The target was a bacterial four helix bundle protein.

Target sequence: MADGNNIVKEKAEKFAIRIVKCSRFIRETKREYSLADQLLRCGTSIGANLYEAEFAQSKADFISKMSIALKEASETKYWLWLLHSTDILEDKIYYSMNTDLKNIISLLVSILRSLKGVDSKK

Starting minibinder sequence: SSDDLENIIAAASFMLRILRNHARRNAKTEDDRREFREYYRAFRDEARGMFGPEVSDGDDDDNDDNIL

Folding the sequences together gives this model.
């Protein structure tokens, strides 16, 4: 029987793969290297911090990893907007990736609120 | 698109899984487990409200005893 975690993991990794492909497109087709590097760094760091959170050694460390993922997601949103606003990234790709990113940000905000809300009740 | 929704459901479901795995690793007392179940339920219910009932970490997460 297939492990449900592997299927979920594969789908969650899809955004990071889109970031890598998008960064490669920008470098190779638009010859924009600096902004592509910024997008790649912050966009792939979201998933990397989620992977680290699984092995966080305390609640505070878990919150820290989730907070870093949120910070990186917010920065990724800025670079996508800038690439689109400067006509490097076309509408269809920008709106699709920005929609994914907005939802990822909403999820990160939600999990952090849940963790902090339970704390405040103590 | 439906692909975008599926991707977000998968991401939310993955976050549920990492929350549960973290709790299994770090909850040492029954009080710890109760606290983590509260976090898990709060996040799960909110994510389901945003993206639908299909958000699930693949285990029977509707039963409190099965969360951890």
């Amino acid at each position: 029987m297939a492990d449900g975690n592997n299927i979920v993991k594969e789908k969650a990794e899809k955004f990071a793969i889109r970031i890598v492909k998008c960064s490669r497109f920008i470098r190779e087709t638009k010859r924009e290297y600096s902004l592509a590097d910024q997008l790649l760094r912050c966009g792939t760091s979201i998933g990397a911090n989620l992977y680290e959170a699984e092995f966080a050694q305390s609640k505070a460390d878990f919150i820290s990893k989730m907070s870093i993922a949120l910070k990186e997601a917010s920065e990724t949103k800025y670079w996508l907007w800038l690439l689109h606003s400067t006509d490097i990234l076309e509408d269809k790709i920008y709106y699709s990736m920005n929609t994914d990113l907005k939802n990822i940000i909403s999820l990160l905000v939600s999990i952090l609120r849940s963790l902090k809300g339970v704390d405040s009740k103590k | 698109s439906s692909d975008d929704l599926e991707n977000i459901i998968a991401a939310a479901s993955f976050m549920l899984r990492i929350l549960r795995n973290h709790a299994r690793r770090n909850a040492k007392t029954e009080d710890d487990r109760r606290e983590f179940r509260e976090y898990y339920r709060a996040f799960r219910d909110e994510a389901r409200g945003m993206f639908g009932p299909e958000v699930s970490d693949g285990d029977d997460d509707d039963n409190d005893d099965n969360i951890l």

All structures and outcomes described here are computed predictions, not measurements, and real binding may differ.

The first mutant, N26V, was predicted to bind worse than the starting design, which remained the baseline. N26, on the binder's first helix, had hydrogen-bonded to the backbone of A56 in a target loop. A valine side chain cannot make that bond, which may explain the loss, although the mutant could not be placed on the target reliably.

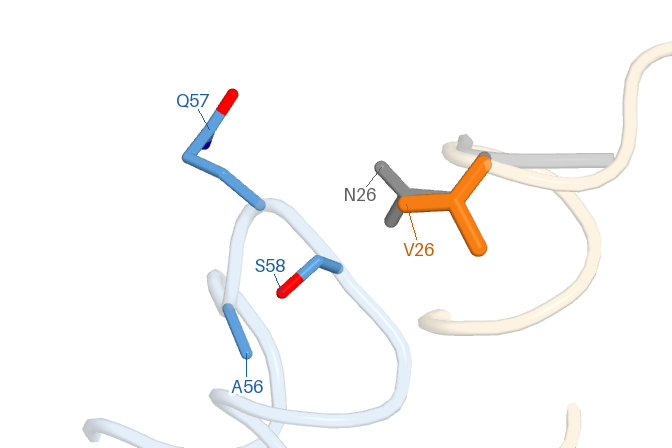
N26V beside target A56, Q57 and S58, with the old side chain in gray, the new one in orange and target residues in blue. Each close-up shows one of several predicted models, with close polar atoms joined by dashes; the text goes by what most predictions agree on, which may be fewer bonds.

With A10W, predicted affinity decreased sharply. The small alanine on the binder's first helix had rested against target K11, and the tryptophan version had no well-defined binding mode. The helices probably approach too closely here to admit an indole ring.

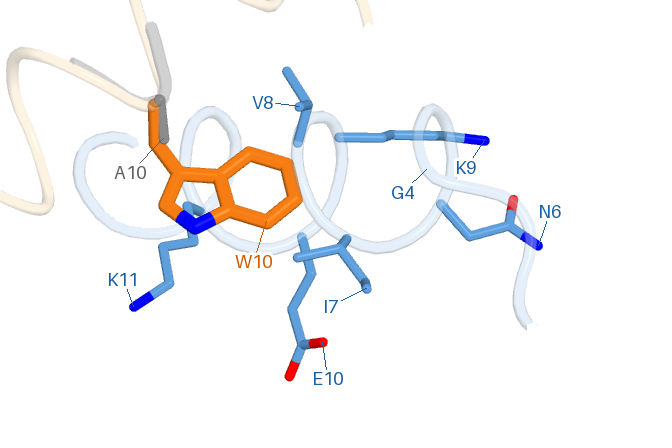
A10W superposed on the baseline pose, near target I7, V8 and K11.

E35F, on the binder's second helix, underperformed badly in silico. The glutamate had formed a salt bridge with target K59 while lying near the like-charged target D119. Phenylalanine removed both attraction and repulsion, and no dependable complex emerged, suggesting that the salt bridge mattered more or that the ring suited this charged patch poorly.

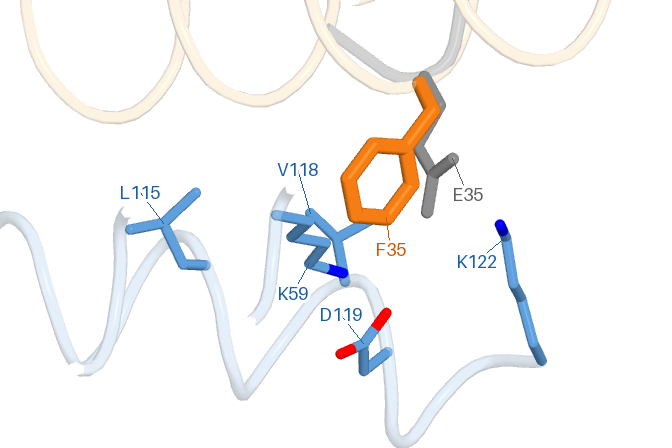
E35F overlaid on the baseline pose, with target K59, V118 and D119.

The predicted effect of F51D was strongly negative. From the binder's second helix, F51 had leaned on target N103 and L107. The aspartate's position was uncertain, but a short, charged side chain would be expected to cover a leucine poorly and to resist giving up its water.

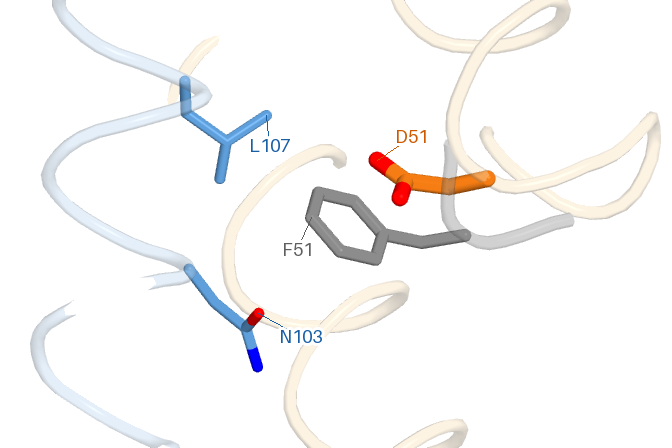
F51D opposite target N103 and L107.

M15F brought a large predicted loss. The methionine had reached from the binder's first helix into a cluster of target leucines, L50, L107 and L108. Phenylalanine is also hydrophobic, yet it gave no convincing docked arrangement. Shape was the likely problem, since a flexible chain can thread between leucines where a rigid ring may not.

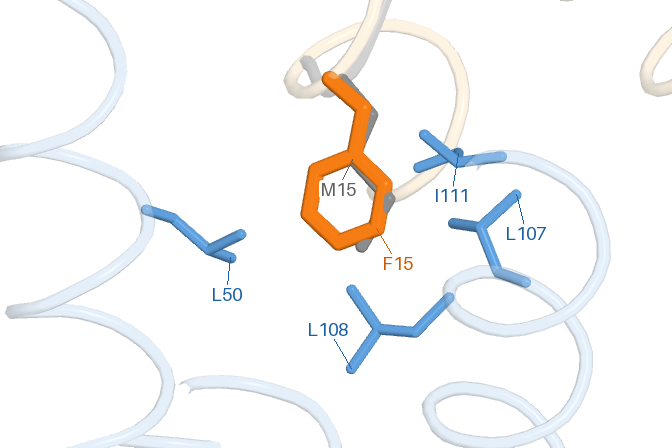
M15F among target L50, L107, L108 and I111.

One turn along the same helix, L19F was predicted to bind much worse. The leucine had fitted against target F62 and I111, whereas the mutant's contacts could not be assigned with confidence. Leucine may already have filled the available space, leaving a larger ring to push the surfaces apart.

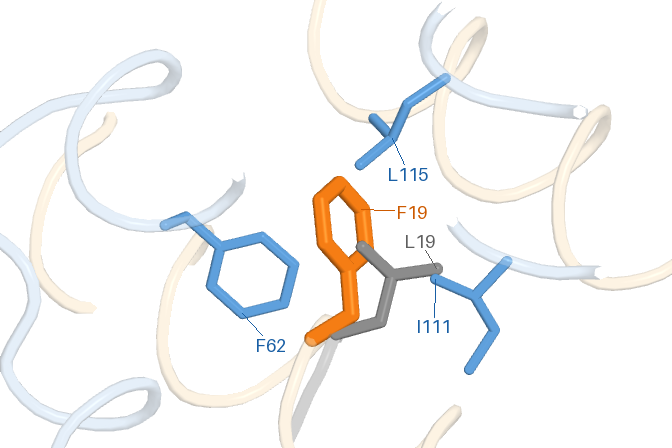
L19F facing target F62, I111 and L115.

Predicted affinity decreased with Y39V. This tyrosine on the binder's second helix had hydrogen-bonded to target K59 and lain against that lysine, L115 and V118. No trustworthy complex was obtained with valine, which may have been too short to make up for the tyrosine's contacts through hydrophobic packing.

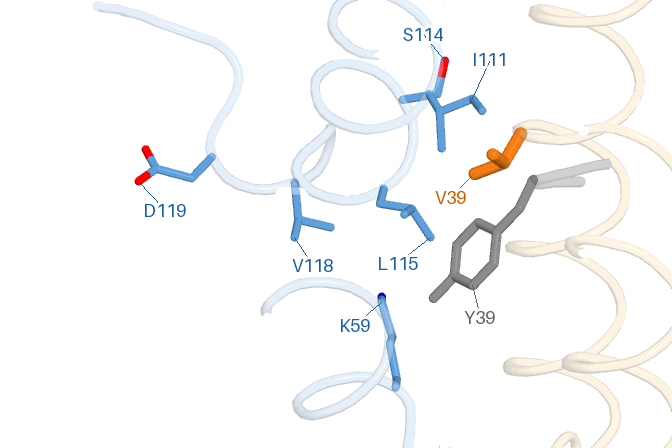
Y39V with target K59, S114, L115 and V118.

N7E, early in the binder's first helix, underperformed by a wide margin in silico. The asparagine had touched target K14, so a glutamate might seem a natural partner, but the mutant found no settled orientation. Target D100 was also nearby, and repulsion between the carboxylates is one possible explanation.

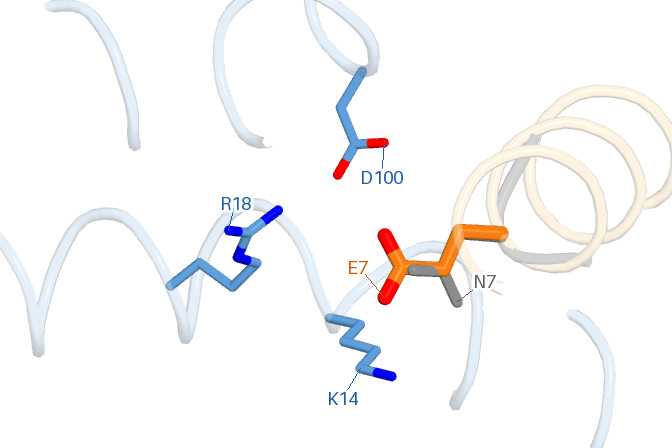
N7E laid onto the baseline pose, near target K14, R18 and D100.

For F43Y, the predicted loss was large. F43, on the binder's second helix, had sat against target L107, S110 and I111. Tyrosine adds only a hydroxyl, yet the binding geometry became uncertain. That group may have been crowded, or buried without a partner, on this largely nonpolar surface.

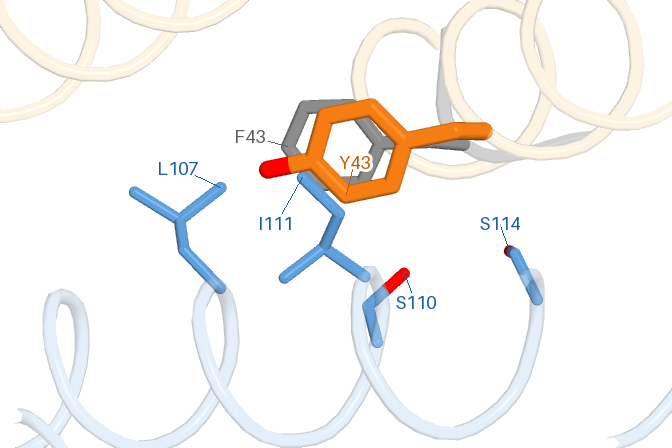
F43Y superposed on the baseline pose, against target L107, S110, I111 and S114.

Y39M had a strongly negative predicted effect, so the starting design was still the baseline. Methionine gave up the tyrosine's hydrogen bond to target K59, and whether it still reached target L115 and V118 was unresolved. It fared worse than the shorter valine, suggesting that hydrophobic reach alone was insufficient and that shape or flexibility mattered.

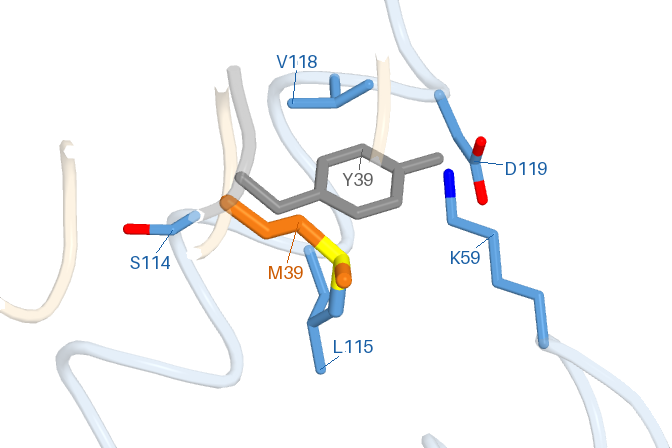
Y39M near target K59, L115 and V118.

H22F was predicted to bind better and became the new baseline. The histidine, on the binder's first helix, had contacted target A56 and F62 and hydrogen-bonded to the A56 backbone. Phenylalanine lost that bond but kept both neighbors and extended to target S58 and K59. Elsewhere, binder M15 picked up target I111, and binder Y39 gained a backbone hydrogen bond with target S114. Fuller packing by a nonpolar ring, between the target's loop and its F62, apparently outweighed the lost polar contact.

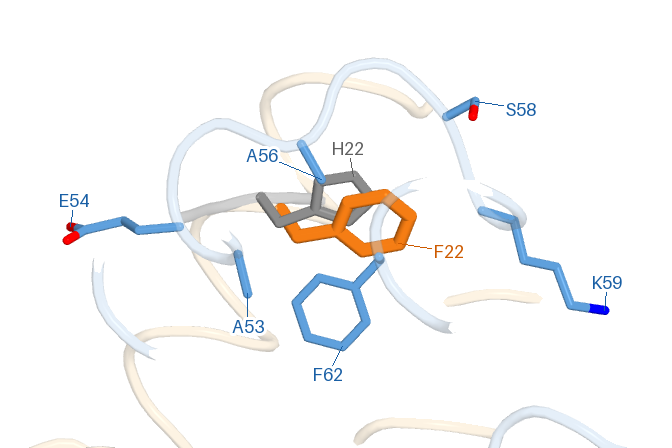
H22F beside target A56, S58, K59 and F62.

On that background, F14R caused a steep decrease in predicted affinity. The phenylalanine, on the binder's first helix, had lain across target K9, A12 and Y51, and no reliable placement was found with arginine. The mutation probably sacrificed aromatic packing while bringing a positive charge close to target lysines.

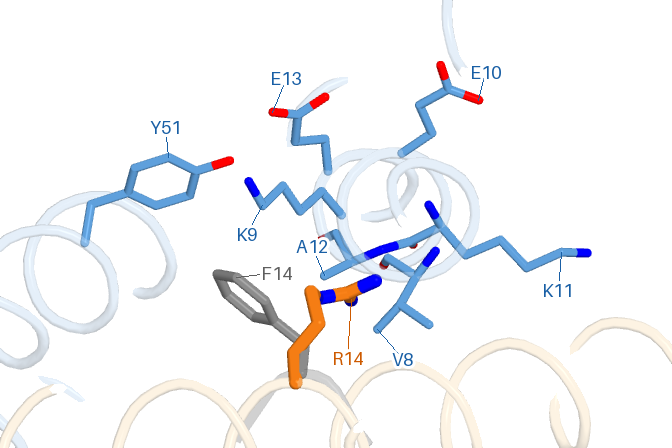
F14R overlaid on the baseline pose, with target K9, K11, A12 and Y51.

Y39I outperformed the baseline by a wide margin in silico and was carried forward with H22F. The tyrosine had contacted target K59, S114 and L115. Isoleucine let go of K59 and the hydrogen bonds at this position, kept S114 and L115, and engaged target V118. Binder E35 also reached V118, while binder S13 lost touch with target V8.

This stretch of target helix seemed to reward a particular hydrophobic shape. Isoleucine is branched like valine but one carbon longer, and it is less flexible than methionine. However, those residues had been tried before H22F was present, so the background may account for some of the difference.

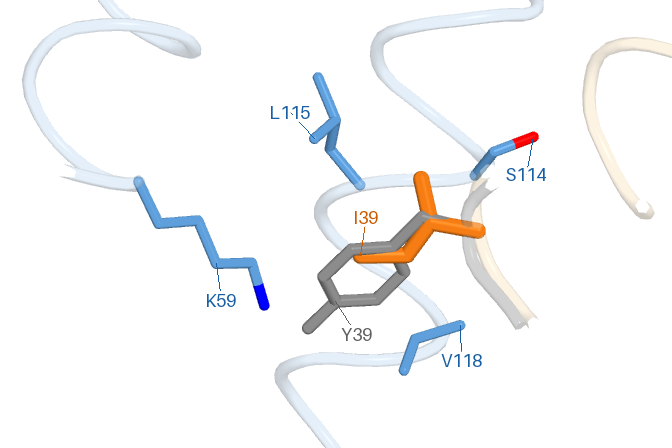
Y39I with target K59, S114, L115 and V118.

M50H was predicted to bind far worse than this baseline. The methionine, on the binder's second helix, had rested on target S106, whereas histidine made no consistent contact with the target. Binder I8 also lost target I104 and L107, and binder M15 lost target I111. The methionine may therefore have helped to seat the first helix as well as its own.

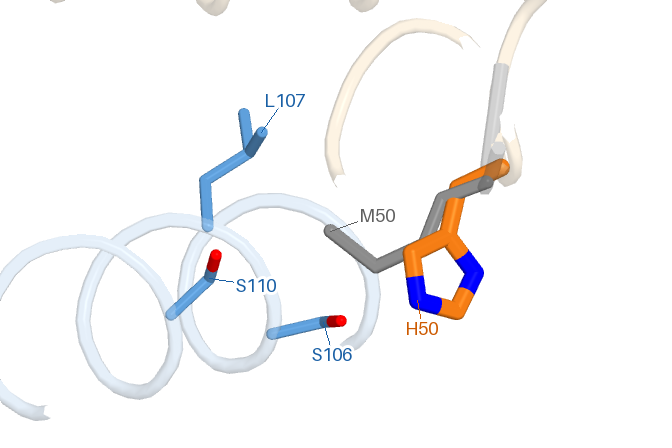
M50H near target S106, L107 and S110.

A large predicted loss followed F43I. In the baseline, the ring had covered target L107, S110 and I111, with a backbone hydrogen bond to target S114, while the isoleucine mutant could not be docked with any certainty. Together with the tyrosine result, this suggested that the site needs a broad, flat and entirely nonpolar side chain.

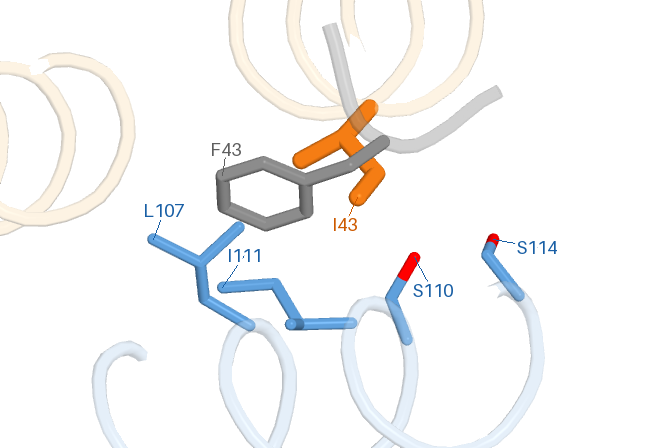
F43I against target L107, S110, I111 and S114.

Predicted affinity increased with I8A, which joined H22F and Y39I in the baseline. The isoleucine, on the binder's first helix, had contacted target N103, I104 and L107, and alanine retained only N103. Around it, however, binder D4 met target T99, binder N7 hydrogen-bonded to target D100, and binder F14 reached target L50, although binder E35 lost target V118. Trimming the side chain plausibly let the first helix settle more favorably against the target.

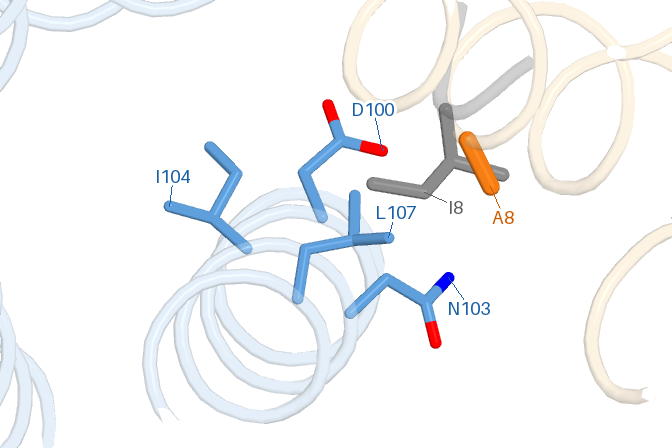
I8A opposite target D100, N103, I104 and L107.

E46N left predicted affinity essentially unchanged and was not kept. The glutamate, on the binder's second helix, had made a hydrogen bond to target S110 and a salt bridge with target R113, while asparagine only grazed target S110 and S114. The contacts alone did not explain this tolerance, though polar pairs that compete with water often contribute little overall.

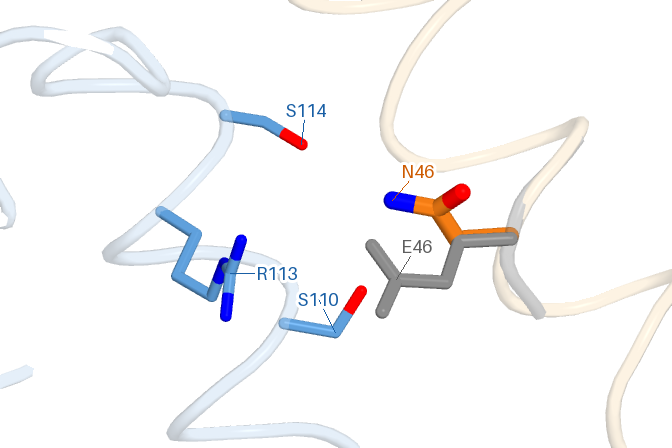
E46N beside target S110, R113 and S114.

The predicted effect of F36Y was about neutral, and the baseline stood. Either ring, projecting from the binder's second helix, lay against target K59. The added hydroxyl found no new target partner and presumably remained in solvent.

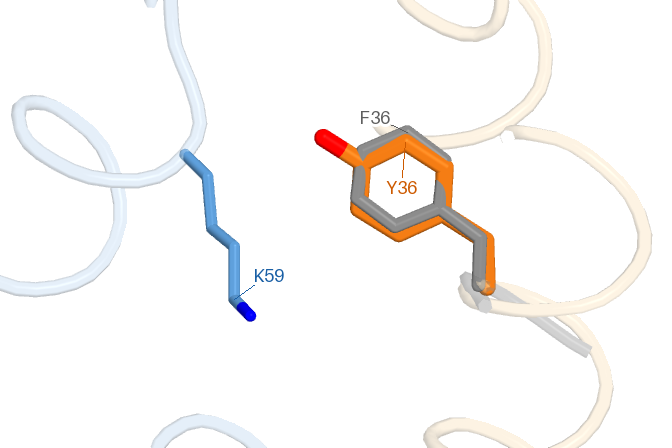
F36Y alongside target K59.

The best design overall combined I8A, H22F and Y39I. It was predicted to bind far better than the starting design, and its interface was modelled with confidence.

Final sequence: SSDDLENAIAAASFMLRILRNFARRNAKTEDDRREFREIYRAFRDEARGMFGPEVSDGDDDDNDDNIL

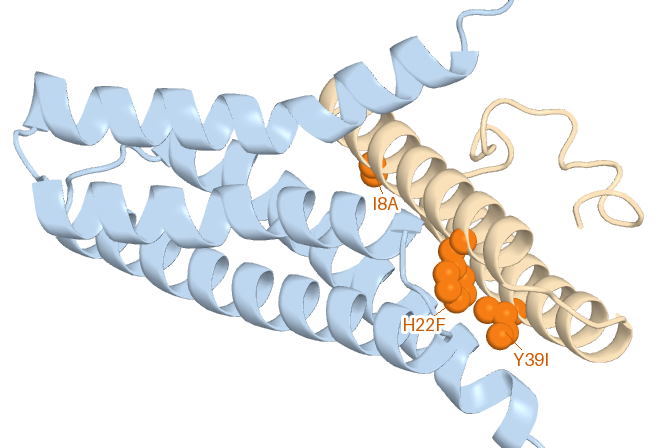
The final complex, with the target in pale blue, the binder in pale orange and the I8A, H22F and Y39I side chains as orange spheres.

Taken together, the predictions favored closely fitted hydrophobic side chains over target L50, F62, L107, I111 and L115. On the binder's first helix, that meant an aromatic F14, a flexible M15, a moderately sized L19 and a nonpolar ring at position 22, with small residues at 8 and 10. On its second helix, they favored isoleucine at 39, phenylalanine at 43 and 51, and methionine at 50. The polar binder residues that appeared worth keeping were N7 facing target D100, N26 at the backbone of target A56, and E35 paired with target K59. Binder positions 36 and 46 tolerated tyrosine and asparagine, respectively.

The predictions disfavored bulky rings at binder positions 10, 15, 19 and 35, the charges tried at 7, 14 and 51, valine at 26 and histidine at 50. Even chemically similar residues were poor substitutes, including tyrosine or isoleucine at 43 and, on the starting background, valine or methionine at 39. In these models, the target rewarded hydrophobic side chains where their size and shape matched its surface.